# Tuning a nanobody against a tetratricopeptide repeat protein

A tyrosine on one of the target's helices sat where two nanobody loops, CDR1 and CDR3, converged. The target was a tetratricopeptide repeat protein from Didymodactylos carnosus, possibly a single domain of it. Every structure and outcome here was computed, and none was measured in an assay.

Target sequence: MGELDKAEKYYKRLLSELTVGDSGIADCYIGLGLVHRDKGEYDLALMNYEKALKIELKALPPDHPLLASTYSNIGLLHEATRTWQSALEYHSKAAEIRRKSLPTTHPQLVTTENDIRRVKAQLK

Starting nanobody: QVQLQESGGGSVQAGGSLTLSCAASGYTNIVVAIGWFRQAPGKENEGVAAINIIGGSTTYADSVKGRFTISRDNAKDTVYLRMNSLKPEDTAIYYCASSTGLGFFGGDFEYWGQGTQVTVSS

The two are predicted to dock like this:
Amino acid sequence: MGELDKAEKYYKRLLSELTVGDSGIADCYIGLGLVHRDKGEYDLALMNYEKALKIELKALPPDHPLLASTYSNIGLLHEATRTWQSALEYHSKAAEIRRKSLPTTHPQLVTTENDIRRVKAQLK
Amino acid sequence: QVQLQESGGGSVQAGGSLTLSCAASGYTNIVVAIGWFRQAPGKENEGVAAINIIGGSTTYADSVKGRFTISRDNAKDTVYLRMNSLKPEDTAIYYCASSTGLGFFGGDFEYWGQGTQVTVSS
């Protein structure tokens, strides 16, 4: 069994063991989204990210760091599917949060700013 | 929610060794990869090493291969970066980060520690 298949099985099992309200449910959906993205199953990846985002938006303040990470993952997925305007919108949402809370040298902020530059170059 | 705390940073002479630790707490069952990243003044962020918790595979940046080793303990909540043959260019803030996916270095890592300074003097 390859590492992606092992990770998928792991998250499905963990998700089946969690109950409504457990904080790990959104993280399991992020993990499944990443597995499907890495398998090239982009529609499934987006579906899982959207489930995670729905949970996070209900449970977390709008400037929470986990929202920035979810927005960044959705932005990267839109890059993979060449939907560049959507990629820019999601990376910008991540940047808005990260600029308020992180030093300019922090790896997460540097990465998000590079993602925005990369996507903007595609829109030209 | 996962919290990460780095430790083991400090100052050392070139040729010396340090071991960094990354302690994970909170809901660590969602962690499938842990990586180390470093940021030096005036340089871009660099992924250094990562370990896949599920499969045990490891990845290293070319700049540290043969000198750095990433490992984890049997409890699975602590990851170590053993840094041997340190050079002044290894001077940086080292961040531990975790991911719920298997992407190394090119994916978004969701949880990050505060960073620990490593200084290597010539």

That tyrosine was target Y11. Numbering runs sequentially along each chain, and mutated positions are always the binder's. Each mutant was made from, and compared with, the best design so far, called the working design.

## 1. Positions 32 and 101

The first mutant combined V to L at position 32 with G to L at position 101. In CDR1, V32 had packed against target Y10 and Y11, while G101 in CDR3 had grazed target Y11 and L34. Relative to the working design, the pair seemed to disfavor the modelled complex and was dropped. No reliable pose emerged. Either leucine may have crowded Y11.

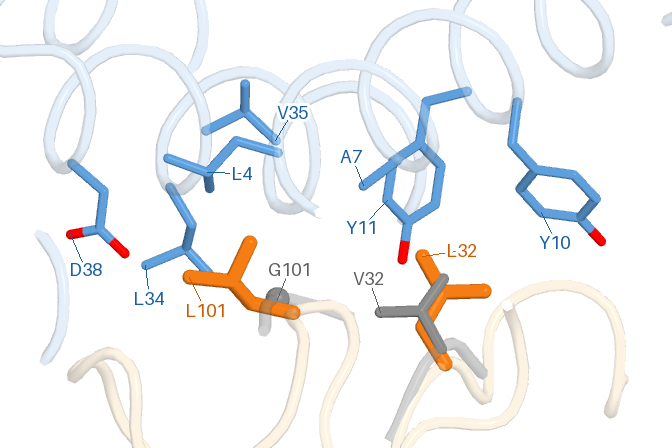
V to L at position 32 and G to L at position 101 near target Y10, Y11 and L34, with old side chains gray, new ones orange and target residues blue. Throughout, dashed lines are the polar contacts of just the one model drawn; the text follows the consensus of the predictions, so the two can differ.

## 2. Position 52

Next came N to K at position 52, in CDR2, where asparagine had hydrogen-bonded to target E3. Its predicted effect was to weaken binding greatly, and it was discarded. The pose became uncertain. Lysine complements glutamate in charge, but perhaps was too long to replace a short, well-placed hydrogen bond.

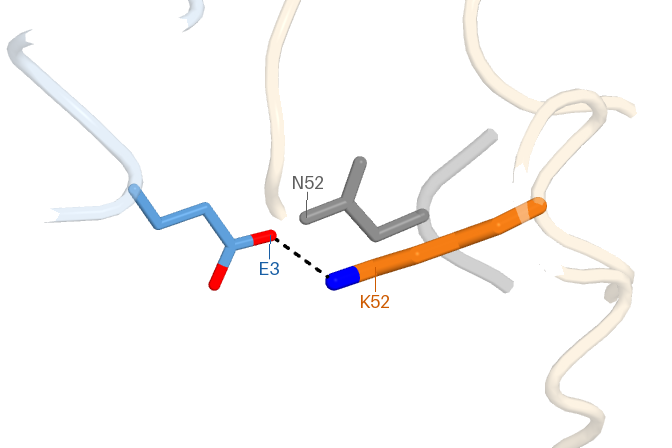
N to K at position 52, beside target E3.

## 3. Positions 54 and 108

This mutant paired I to Y at position 54 with D to Y at position 108. I54 in CDR2 had rested on target K6 and Y10. D108 in CDR3 had hydrogen-bonded to target S69, touched S72 and formed a salt bridge with R98. The variant was a far weaker predicted binder and was rejected. It had no dependable pose, and the lost charge or either bulky ring could have been responsible.

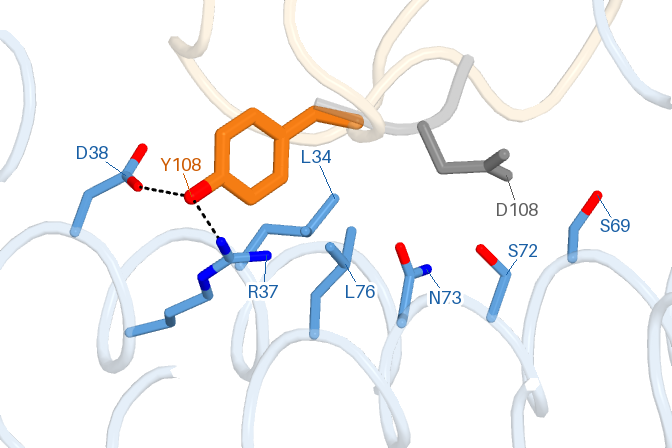
D to Y at position 108, among target R37, S69, S72 and N73.

## 4. Position 29

The mutation N to K at position 29 altered a CDR1 residue that lay against target L14 and hydrogen-bonded through its backbone to Y10. It was flagged as probably tighter in the prediction and became the working design. Lysine kept both contacts, and binder I54 gained one with target A7. Attraction to nearby target E17 may have helped, although no salt bridge appeared.

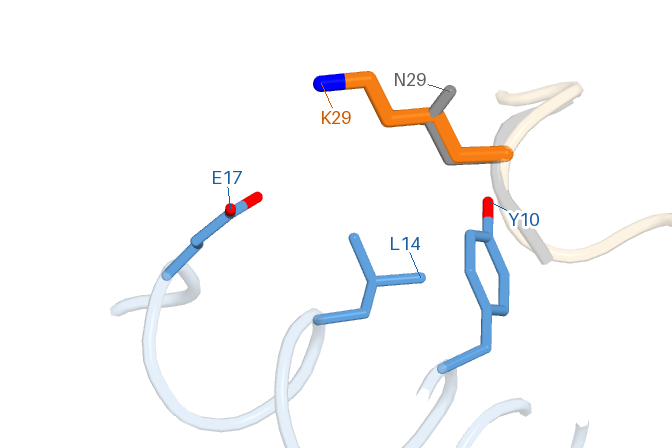
N to K at position 29, with target Y10, L14 and E17.

## 5. Positions 107 and 110

Two CDR3 mutations came together, G to R at position 107 and E to R at position 110. G107 had skimmed target L34, R37, N73 and L76, and E110 had packed on target S69. Under this pair, predicted affinity went up, and both were carried forward.

R107 leaned on target L76 and paired with D115, though close to the like charge of R118. R110 formed salt bridges with target D27 and E56, hydrogen-bonded to T70 and packed against I30 and L66. Binder D108 exchanged its contacts with target S69 for a salt bridge with R37. Better charge matching was a plausible reason, but neither arginine was tested alone.

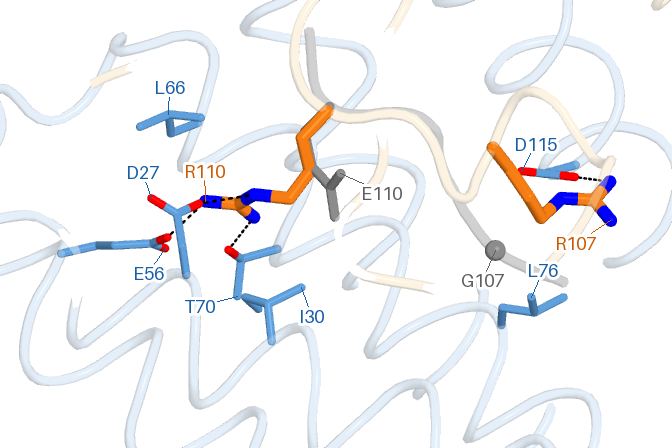
G to R at position 107 and E to R at position 110, with target D27, E56, L76 and D115.

## 6. Position 111

With Y to R at position 111, CDR3 gave up a tyrosine that had hydrogen-bonded to target D27 and packed on D27 and L66. This seemed to disfavor the modelled complex, so tyrosine stayed. Arginine formed a salt bridge with D27 and still touched L66. Binder R110 already paired with that aspartate, so a second charge may have been worth less than the ring.

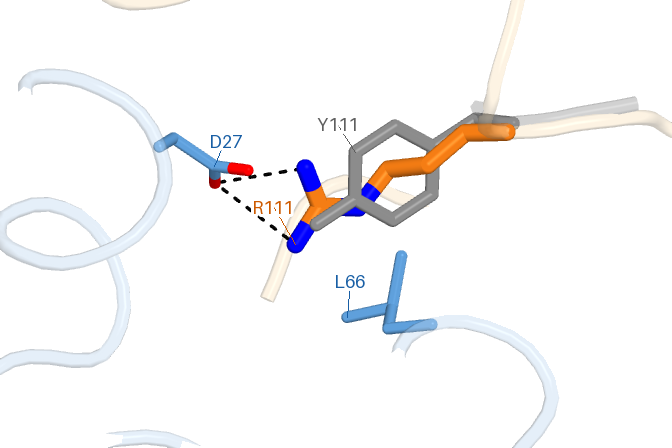
Y to R at position 111, beside target D27 and L66.

## 7. Position 99

The mutation S to A at position 99 removed a CDR3 hydroxyl from a residue that only brushed target L34. It weakened predicted binding and was not kept. Alanine made no consistent target contact. So small a change at the interface did not explain the result.

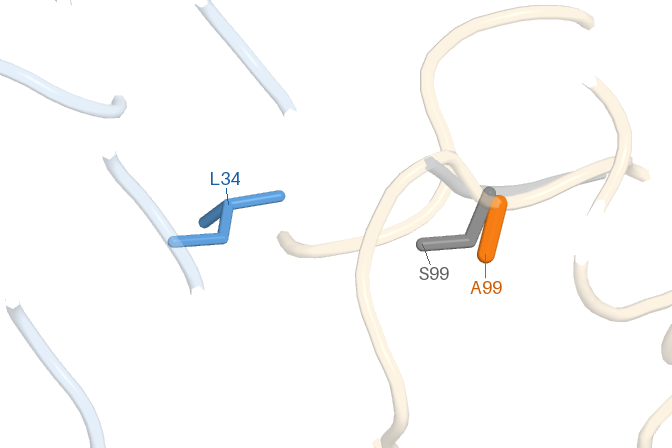
S to A at position 99, near target L34.

## 8. Position 101

The mutation G to A at position 101 added a methyl group where glycine had grazed target Y11 and L34. The variant was a weaker predicted binder and was set aside. Alanine made the same faint contacts, suggesting that the loop needed glycine's flexibility or small size.

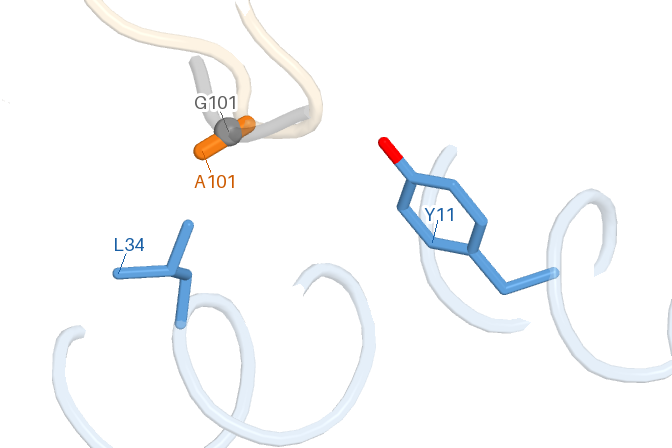
G to A at position 101, near target Y11 and L34.

## 9. Positions 52 and 101

Here N to S at position 52 accompanied G to S at position 101, altering the hydrogen-bond partner of target E3 and the glycine near target Y11 and L34. The pair was flagged as probably looser in the prediction and was dropped. S52 had no lasting target contact, while S101 packed on L34. Serine may have been too short to reach E3, or losing the glycine may have hurt.

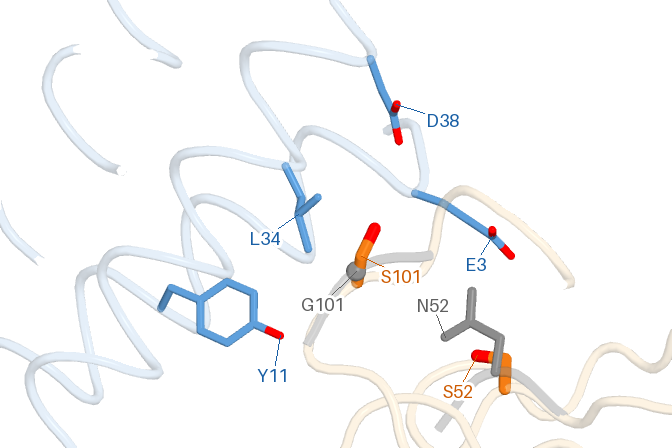
N to S at position 52 and G to S at position 101, with target E3, Y11 and L34.

## 10. Position 100

The mutation T to N at position 100 replaced a CDR3 threonine that had packed on target D27 and made a backbone hydrogen bond to Y11. Predicted affinity held about steady, and the working design was unchanged. Asparagine kept the Y11 bond, hydrogen-bonded to the side chain and backbone of D27, and touched target I30. The new bonds perhaps only repaid the cost of shedding water from polar groups.

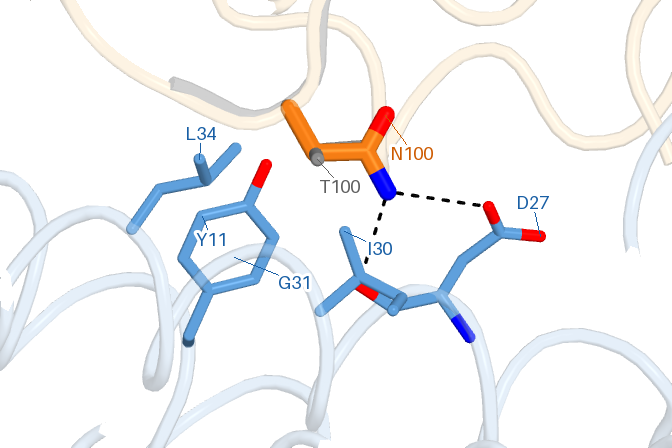
T to N at position 100, with target Y11, D27 and I30.

## 11. Position 100

The same threonine, lying against target Y11 and D27, then underwent T to L at position 100. Relative to the working design, this seemed to favor the modelled complex, and it was adopted. Leucine retained the Y11 bond and packed on target D27 and I30. Asparagine had also reached I30, so the advantage probably lay in covering it with a nonpolar side chain. Elsewhere, binder S57 and G106 gained backbone hydrogen bonds to target E3 and R37, respectively, and binder R107 moved from target L76 to L34.

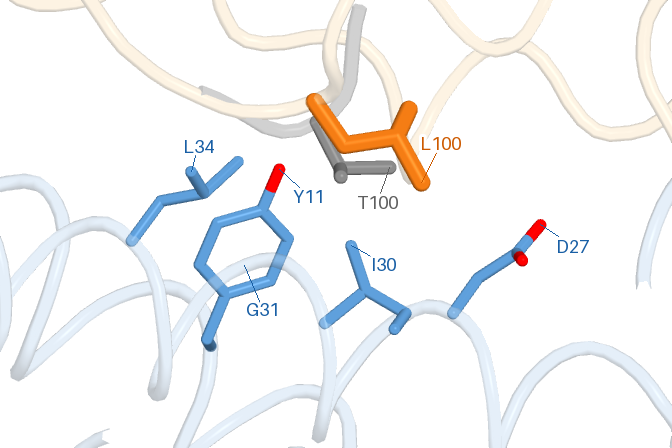
T to L at position 100, with target Y11, D27 and I30.

## 12. Position 32

The mutation V to W at position 32 enlarged the residue resting on target Y10 and Y11. Its predicted effect was to weaken binding sharply, so valine remained. Tryptophan touched target A7 and both tyrosines and hydrogen-bonded to Y11. However, binder N52 and S57 each lost a hydrogen bond to target E3, and binder I54 left target K6. The large ring probably pushed CDR2 out of place.

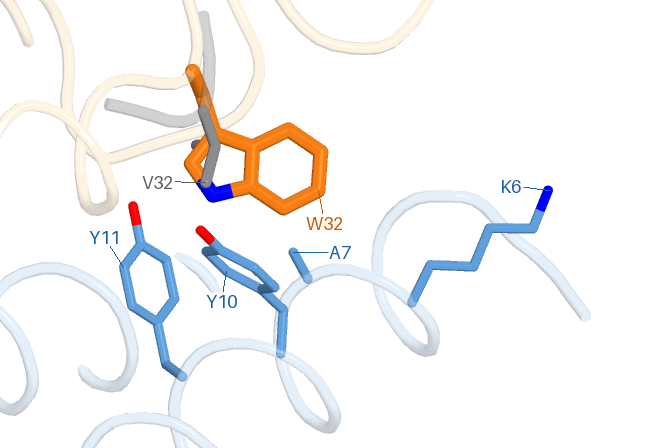
V to W at position 32, with target K6, A7, Y10 and Y11.

## 13. Positions 30 and 100

This mutant joined I to T at position 30 with L to A at position 100. Binder I30 in CDR1 had packed on target Y11, D27 and C28, and L100 on target D27 and I30; both backbones bonded to Y11. The variant was a weaker predicted binder and was discarded. T30 kept its contacts and added a hydrogen bond to D27, whereas A100 kept only the backbone bond. Reduced nonpolar packing at either position could explain the decline.

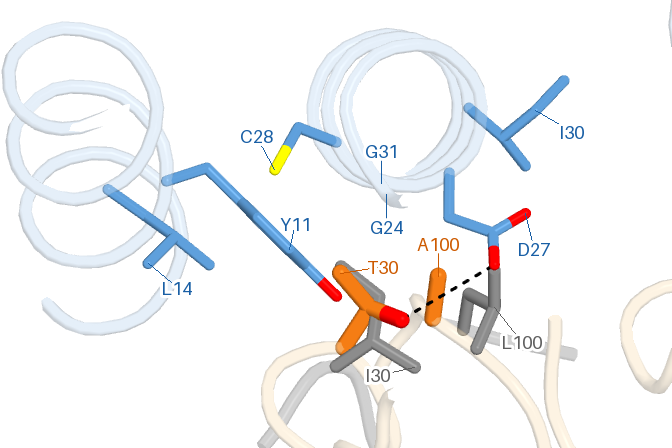
I to T at position 30 and L to A at position 100, with target Y11, D27, C28 and I30.

## 14. Position 106

The mutation G to Q at position 106 changed a CDR3 glycine whose backbone had hydrogen-bonded to target R37. It was flagged as probably looser in the prediction and was not retained. Glutamine bonded instead to target T111 and the backbone of target P107, while binder R107 returned to target L76 and D115. The loop had apparently shifted into a less favorable arrangement.

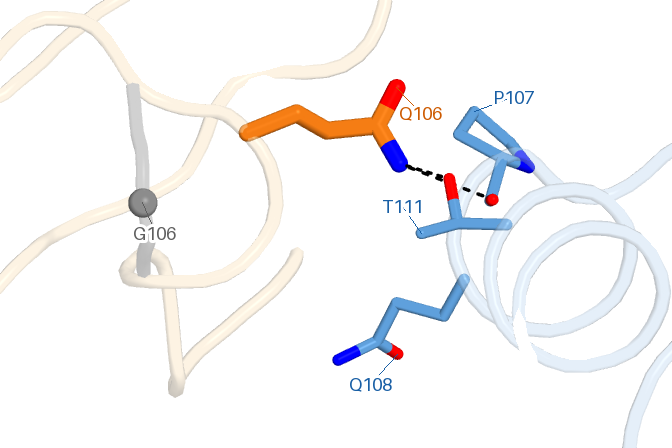
G to Q at position 106, with the old binder laid onto the new pose near target P107, Q108 and T111.

## 15. Position 109

The mutation F to Y at position 109 added a hydroxyl to a CDR3 residue whose backbone had hydrogen-bonded to target Q108. Predicted affinity fell steeply, and phenylalanine was kept. Tyrosine made only glancing contact with Q108, and binder G106 lost its bond to target R37. The hydroxyl may have disturbed the loop's own packing.

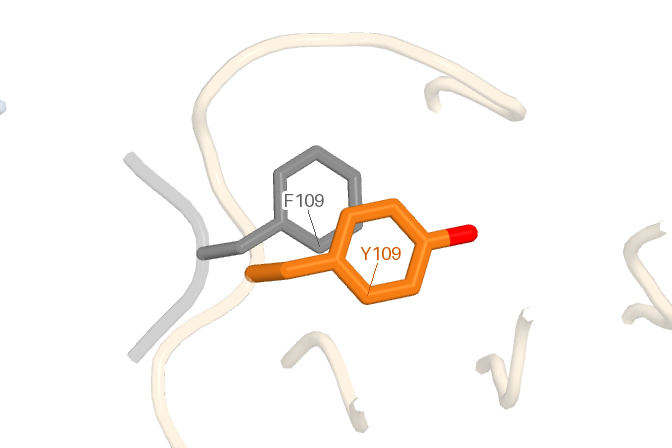
F to Y at position 109, with no target residue close enough to be drawn.

## What the target favored

The best design was mutant 11, carrying N to K at position 29, T to L at position 100, G to R at position 107 and E to R at position 110. It had a confidently modelled interface and was predicted to bind far better than the start.

Final nanobody: QVQLQESGGGSVQAGGSLTLSCAASGYTKIVVAIGWFRQAPGKENEGVAAINIIGGSTTYADSVKGRFTISRDNAKDTVYLRMNSLKPEDTAIYYCASSLGLGFFGRDFRYWGQGTQVTVSS

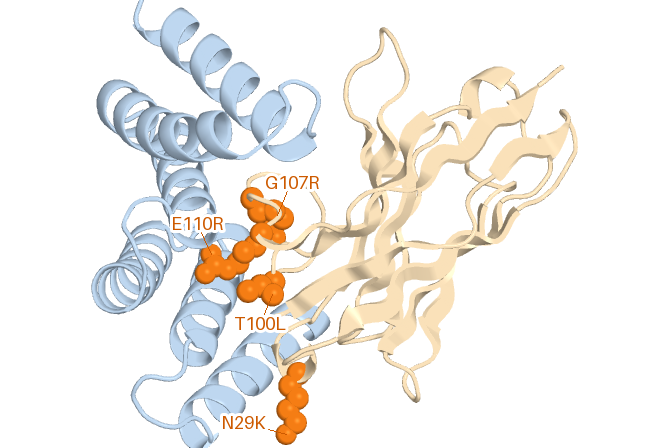
The final complex, with the target pale blue, the binder pale orange and the side chains that differ from the start as orange spheres.

Around target Y10, Y11 and I30, the predictions favored lysine at binder position 29, a compact valine at 32 and leucine at 100, alongside the original isoleucine at 30. At target E3, they favored keeping binder N52.

Across CDR3, they favored matched charges. In the final model, binder R110 paired with target D27 and E56, binder R107 with target D38, and binder D108 with target R98, although none of these was varied alone. Binder Y111 covered target D27 and L66, while framework residues N45, Y95 and W112 rested on target P107.

The predictions argued against bulk at binder position 32, lysine at 52, alanine at 99, a hydroxyl on F109, another arginine at 111, and replacing the glycines at 101 and 106. Extra hydrogen bonds or salt bridges did not reliably raise predicted affinity, especially when they displaced existing contacts.